The target was an HxlR family transcriptional regulator from Devosiaceae. Its binding site was largely helical, combining hydrophobic residues such as Ile28, Leu37, Leu38, Phe105, Leu108 and Phe111 with the basic Arg41 and Arg56, and it included loop residues around Lys34 and Pro60.

Target sequence: MNTDALRHSNVLPGAVHDRANCPVDTAISVIAGKWKLLLLRPLYLHGPLRYNALLRLASPIAAKELTRNLHELEYAGLVKRRPQDDTNSDAYELTELGKTLEQTFRALGEFGTTYLRSRRAT

The starting binder was a 68-residue minibinder with two helices, for which no reliable bound pose was obtained.

Starting sequence: SPDERLIRKLEKFIREIEEMQEATEKLLAESPGDDDLREFLRETLEFLEGFKGGLEAMLAAAKARAAQ

Folding the sequences together gives this model.
Amino acid sequence: MNTDALRHSNVLPGAVHDRANCPVDTAISVIAGKWKLLLLRPLYLHGPLRYNALLRLASPIAAKELTRNLHELEYAGLVKRRPQDDTNSDAYELTELGKTLEQTFRALGEFGTTYLRSRRAT
Amino acid sequence: SPDERLIRKLEKFIREIEEMQEATEKLLAESPGDDDLREFLRETLEFLEGFKGGLEAMLAAAKARAAQ
């Protein structure tokens, strides 16, 4: 009998479910937050980007929160920092996981566009 | 239930997308002379609308499952 798994799980013993979160729910939780979604696109299209370039491309939406959101994306393994020789500023780029996530979200967006159009009569 | 948690998360994320759309629209209105920025902001609005549509489809499916 293996009771140790129940004690070390985030799942409560009396409310155990096959899956506390589905994979989509997990992906949403990782990218949730007002600015993170908007940072992935410039990094995907134009990375690696130094901080000031990224601030310009996403500035009005992600302005004062840019550093915090980059750290959170870095912690989640979606963004990595590259040291630069010629300045005190780092360059940022998507990890392979971050590229996959951005591509997934773009595909979802394309599907959603088609879905919305198919439901609107013209 | 898991579907109820997913529903709440999807609804919250849709509201966050709408906030991003509002912020993007405001910047577009404030940038009348910057053609490159305006093009990027319009593309961003299109992406956000599509992404919201994908979330709405998933929300509808989750609600249908929760009603069974």

None of these binders was made or assayed, and all structures and effects on binding are predictions. Each trial mutated the working design, meaning the best binder up to that point.

## Trial 1

Ile17Leu, in the first helix, was predicted to leave binding essentially unchanged. It exchanged one hydrophobic isomer for another, and the binder still lacked a reliable pose.

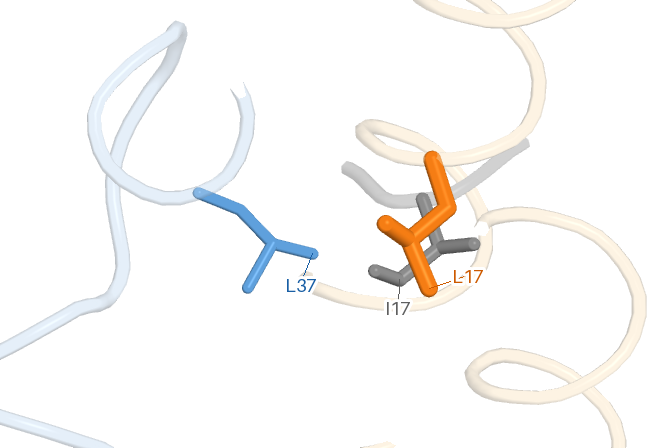
Ile17Leu with target Leu37, showing the old side chain in gray, the new one in orange and target residues in blue. The close-ups each come from a single predicted structure, whose polar contacts are dashed; the description keeps to bonds found in a majority of the models.

## Trial 2

Pro2Ser and Leu55Arg together ranked worse. They put a small polar residue at the start of the first helix and a charge in the second, but without a dependable pose the loss could not be traced to contacts.

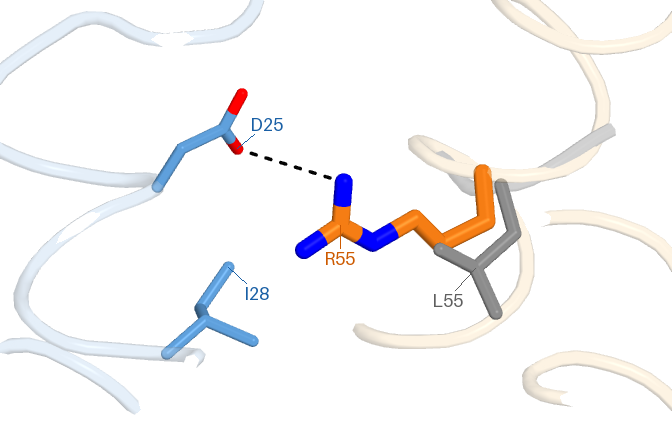
Leu55Arg with target Asp25 and Ile28, the old binder overlaid on the new pose.

## Trial 3

Glu16Asp with Met58Thr made no appreciable difference to predicted binding. Shortening an acid in the first helix and a side chain in the second left the binder's placement uncertain.

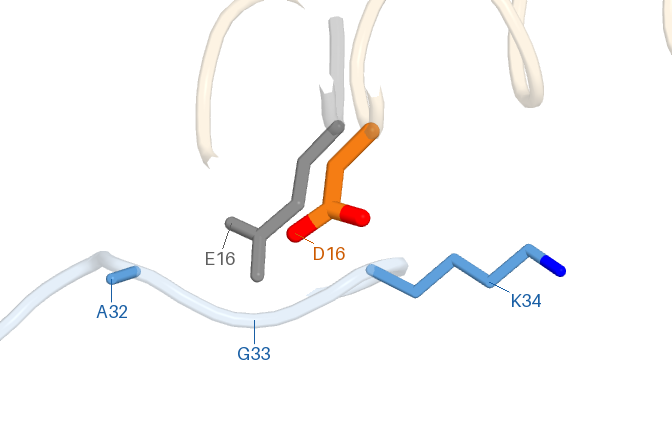
Glu16Asp with target Ala32, Gly33 and Lys34.

## Trial 4

Pro2Glu ranked about level with the working design. Adding a negative charge near the binder's amino terminus did not establish a pose.

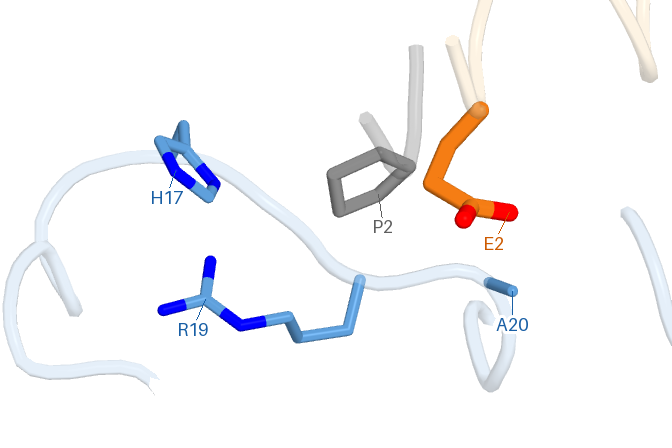
Pro2Glu with target His17, Arg19 and Ala20.

## Trial 5

Phe13Leu and Gly54Asn were predicted to impair binding. The first helix lost an aromatic ring and the second gained an amide, though the pose remained too uncertain to explain the result.

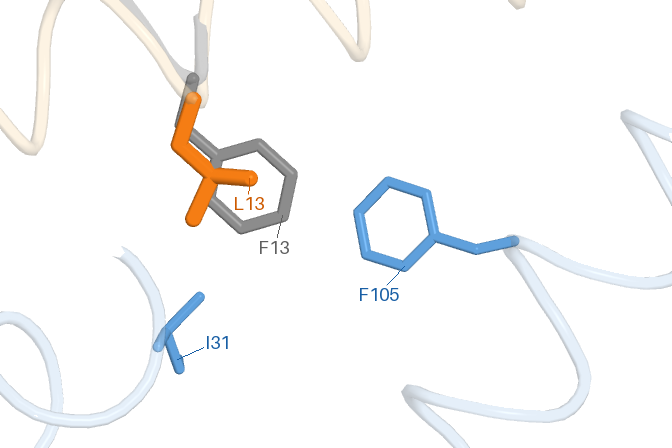
Phe13Leu with target Ile31 and Phe105, the old binder overlaid on the new pose.

## Trial 6

Leu6Val with Glu16Ile gave a predicted loss. Both introduced β-branched residues, which may have suited the first helix less well, but no reliable contacts were available. The starting sequence remained the working design.

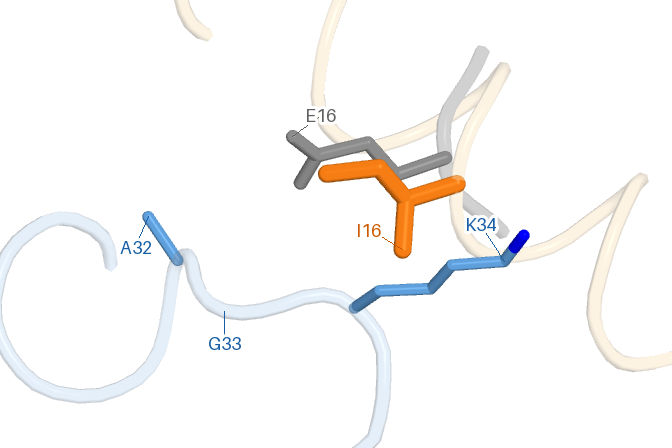
Glu16Ile with target Ala32, Gly33 and Lys34.

## Trial 7

Glu43Gly and Phe51Ile, both in the second helix, were predicted to improve binding. A credible pose emerged, with binder Ile51 packed against target Leu37 and Phe105, and binder Gly43 just reaching target Arg41. Isoleucine may have fitted this hydrophobic patch better than the larger phenylalanine, although the two mutations' contributions could not be separated. Both were carried forward.

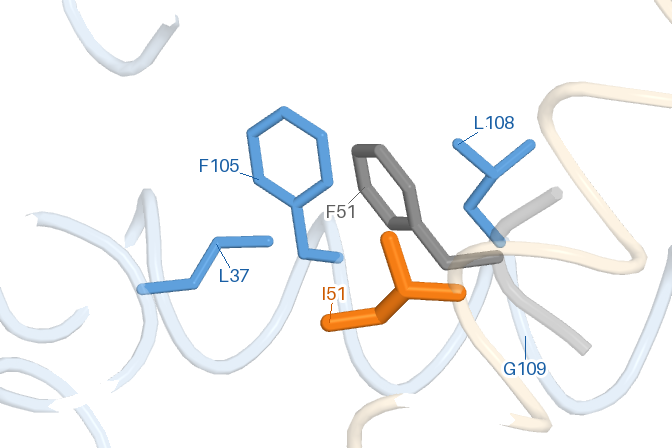
Phe51Ile with target Leu37, Phe105, Leu108 and Gly109.

## Trial 8

Gly50Pro with Gly53Lys was neutral for predicted binding. Like the glycines they replaced, these second-helix residues only grazed the target, Pro50 at target Leu108 and Gly109, and Lys53 at target Gly112 and Leu116. Gains and losses elsewhere apparently balanced, and the glycines were retained.

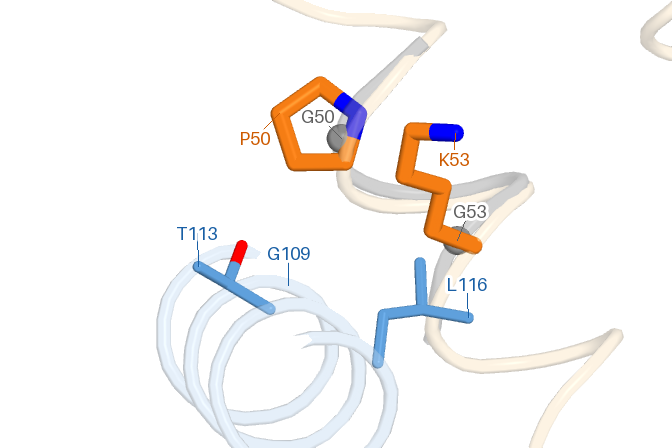
Gly53Lys and Gly50Pro with target Gly109, Thr113 and Leu116.

## Trial 9

Gly50Tyr and Ile51Phe produced a large predicted loss. Binder Gly50 had lain close to target Leu108, Gly109 and Thr113, and binder Ile51 against target Leu37 and Phe105; now no reliable pose remained. Two adjacent aromatic rings may have held the helices apart, but neither could be blamed individually.

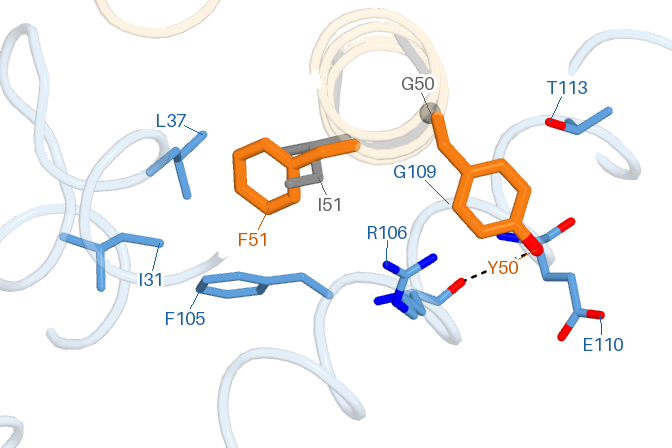
Ile51Phe and Gly50Tyr with target residues including Leu37, Phe105, Gly109 and Thr113.

## Trial 10

Leu27Val with Phe40Asp ranked far better. In the first helix, Val27 kept the leucine's packing on target Ser59 and Pro60. In the second, Asp40 gave up packing on target Pro42 and hydrogen-bonded to target His46 instead of packing against it, while retaining contacts with target Arg41 and Leu57.

Binder Met20 shifted from target Trp35 to Lys34, and binder Leu37 gained packing on target Arg56 and Leu57. The smaller side chains may have let the binder settle differently. Neither was tried alone, and both entered the working design.

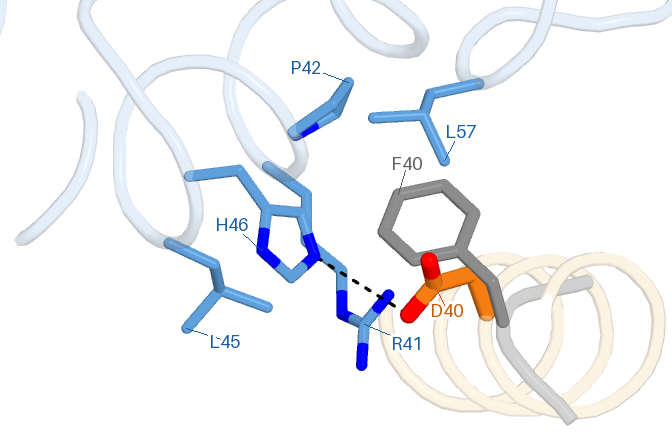
Phe40Asp with target Arg41, Pro42, Leu45, His46 and Leu57.

## Trial 11

Glu19Pro and Asp34Asn were predicted to weaken binding. Two salt bridges disappeared, from binder Glu19 to target Lys34 and from Asp34, in the binder's loop, to target Arg56. Pro19 merely brushed target Trp35, and Asn34 had no stable partner. Losing charge complementarity was a plausible cause, perhaps compounded by proline disturbing the first helix.

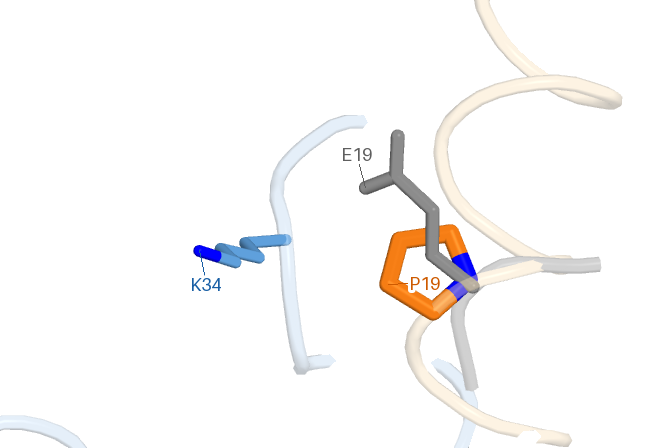
Glu19Pro with target Lys34.

## Trial 12

Leu41Thr with Gly43Val ranked worse. Binder Leu41 had packed against target Ser59, whereas the shorter threonine made no lasting contact. Val43, like glycine, only skimmed target Arg41. Binder Leu37 also left target Arg56 and Leu57, suggesting that this end of the second helix had loosened.

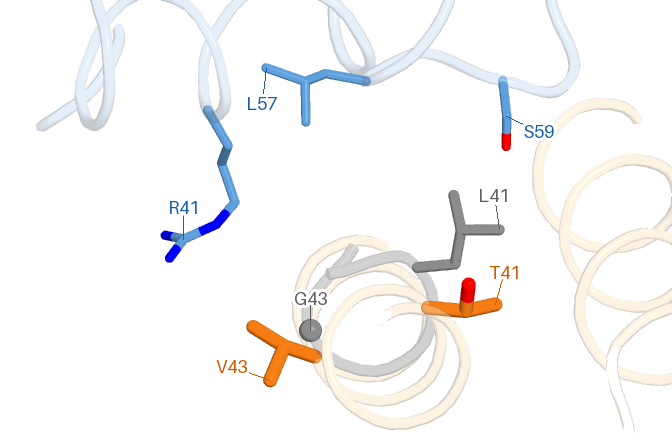
Leu41Thr and Gly43Val with target Arg41, Leu57 and Ser59.

## Trial 13

Ala61Gln had little effect on predicted binding. The alanine, late in the second helix, had no steady contact, and glutamine only just reached target Tyr115. The position appeared peripheral, and alanine was kept.

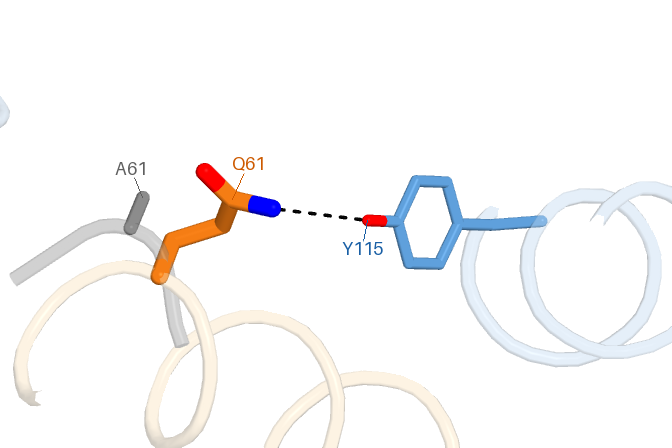
Ala61Gln with target Tyr115.

## Trial 14

Asp40Tyr was predicted to strengthen binding. The aspartate's hydrogen bond to target His46 and its backbone hydrogen bond to target Arg41 were lost, but tyrosine packed on target Pro42 as well as Leu57. Binder Thr44 regained a hydrogen bond to target Arg41, and binder Leu10 met target Ile28, although some packing by binder Phe13, Phe47 and Ile51 was lost.

The ring probably covered this nonpolar patch better than a carboxylate. Phenylalanine had reached the same residues, so the gain in trial 10 need not have reflected a preference for aspartate. Tyr40 was carried forward.

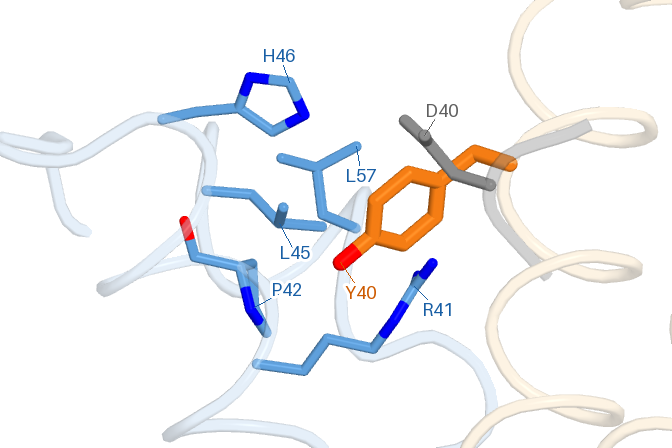
Asp40Tyr with target Arg41, Pro42, Leu45, His46 and Leu57.

## Trial 15

Glu19Arg and Val27Ala were predicted to impair binding severely. Binder Ala27 still packed on target Pro60, but Arg19 replaced the salt bridge to target Lys34 with a close approach of like charges. Binder Glu16 and Met20 also lost their packing on that lysine. Repulsion was a likely contributor, consistent with trial 11, though the smaller residue at position 27 may also have mattered.

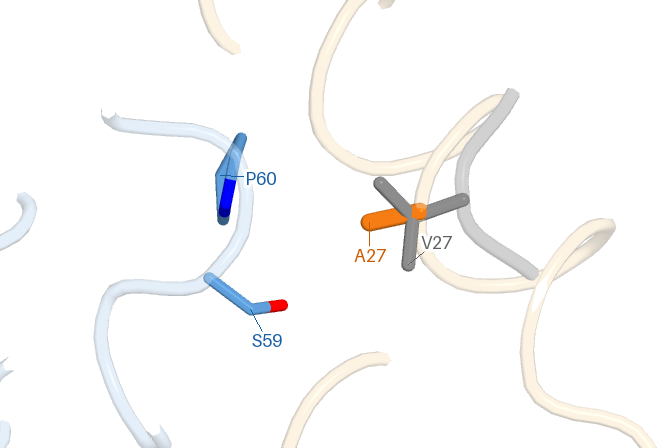
Val27Ala with target Ser59 and Pro60.

## Trial 16

Leu55Phe gave a predicted loss. The leucine had made no steady contact, whereas phenylalanine reached from the second helix to target Ile28 and Leu108. Meanwhile, binder Met20 lost its packing on target Lys34. The ring may have shifted the binder, but the contacts did not clearly explain the outcome.

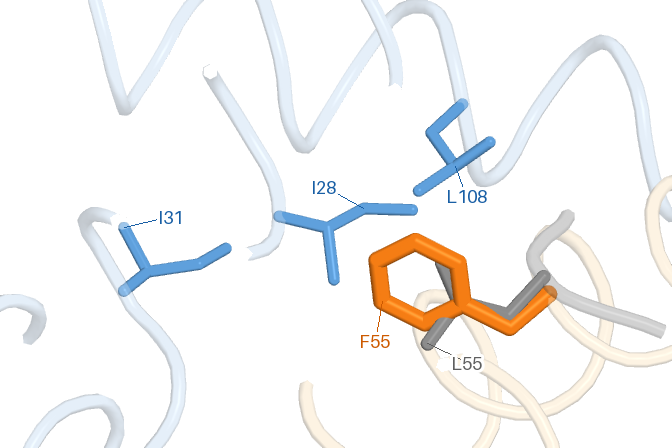
Leu55Phe with target Ile28, Ile31 and Leu108.

## Trial 17

Glu49Pro with Ala57Gln ranked far worse. Binder Gln57 preserved the alanine's packing on target Phe111 and Tyr115 and added a hydrogen bond to the latter. Neither residue at position 49 made steady contact. Proline there may have distorted the second helix, and binder Phe47 did lose target Leu37. However, proline had been tolerated at position 50, and a cost from glutamine could not be excluded.

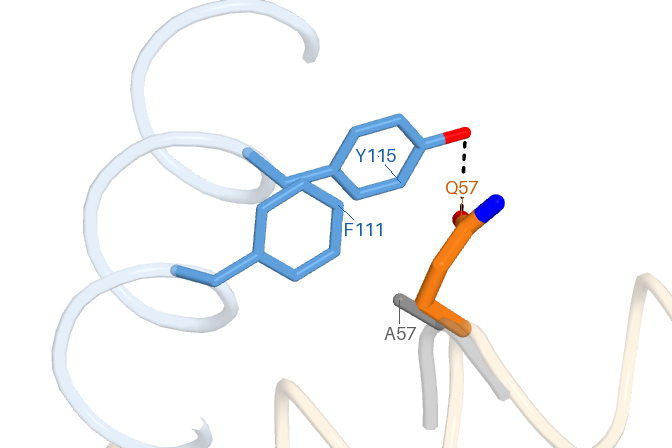
Ala57Gln with target Phe111 and Tyr115.

## Trial 18

Thr24Tyr and Gly54Trp brought a large predicted loss. Both turned glancing contacts into packing: binder Tyr24 lay against target Leu38, Ser59 and Pro60, hydrogen-bonding to the Ser59 backbone, and binder Trp54 lay against target Leu108 and Phe111. However, binder Met20 lost target Trp35 and Leu37, and binder Val27 lost target Pro60. The added bulk may have displaced the first helix.

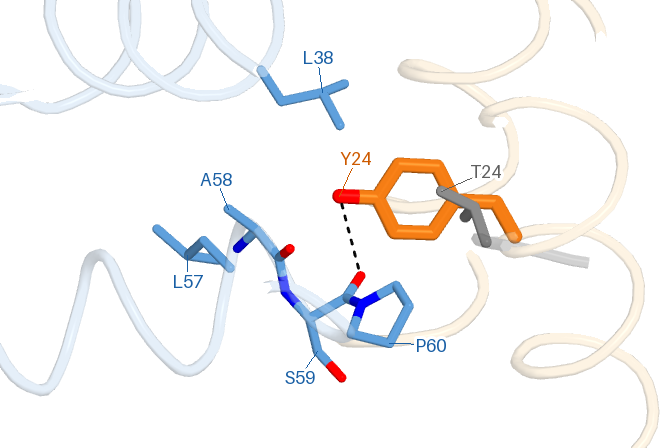
Thr24Tyr with target Leu38, Leu57, Ala58, Ser59 and Pro60.

## Final design and target preferences

The best design came from trial 14 and differed from the start by Leu27Val, Phe40Tyr, Glu43Gly and Phe51Ile. It ranked far better than the starting binder and had a confidently predicted interface.

Final sequence: SPDERLIRKLEKFIREIEEMQEATEKVLAESPGDDDLREYLRGTLEFLEGIKGGLEAMLAAAKARAAQ

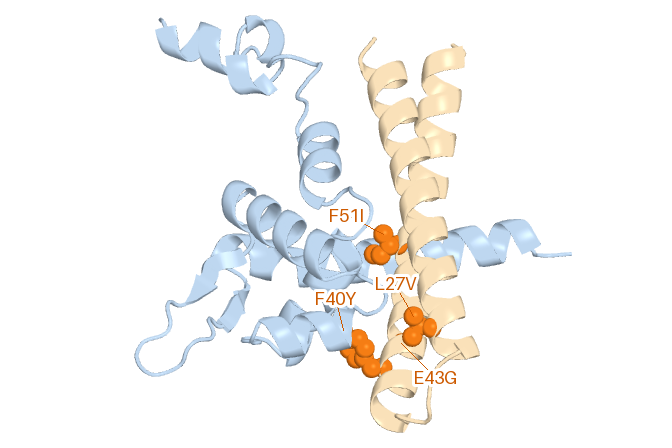
The final complex, with the target in pale blue, the binder in pale orange and side chains differing from the start as orange spheres.

The predictions favored a hydrophobic binder face, with Phe13, Ile17, Met20, Phe47 and Leu48 gathered around target Leu37, and Ile51 against target Phe105 and Leu108. Binder Tyr40 on target Pro42 and Leu57 was preferred to aspartate, while compact binder residues, Val27 and Ala57, met target Pro60 and the Phe111–Tyr115 pair, respectively.

Around this core, the modelled interface paired opposite charges: binder Glu19 with target Lys34, binder Asp34 with target Arg56, and binder Arg5 and Lys9 with target Asp25. Binder Thr44 supplied a hydrogen bond to target Arg41.

The predictions disfavored phenylalanine at binder position 55 and, with less certainty because the mutations came in pairs, removal or reversal of the charge at 19, proline at 49, and aromatic bulk at 24, 50, 51 and 54. Overall, they favored side chains that fitted the target without displacing the binder's existing contacts.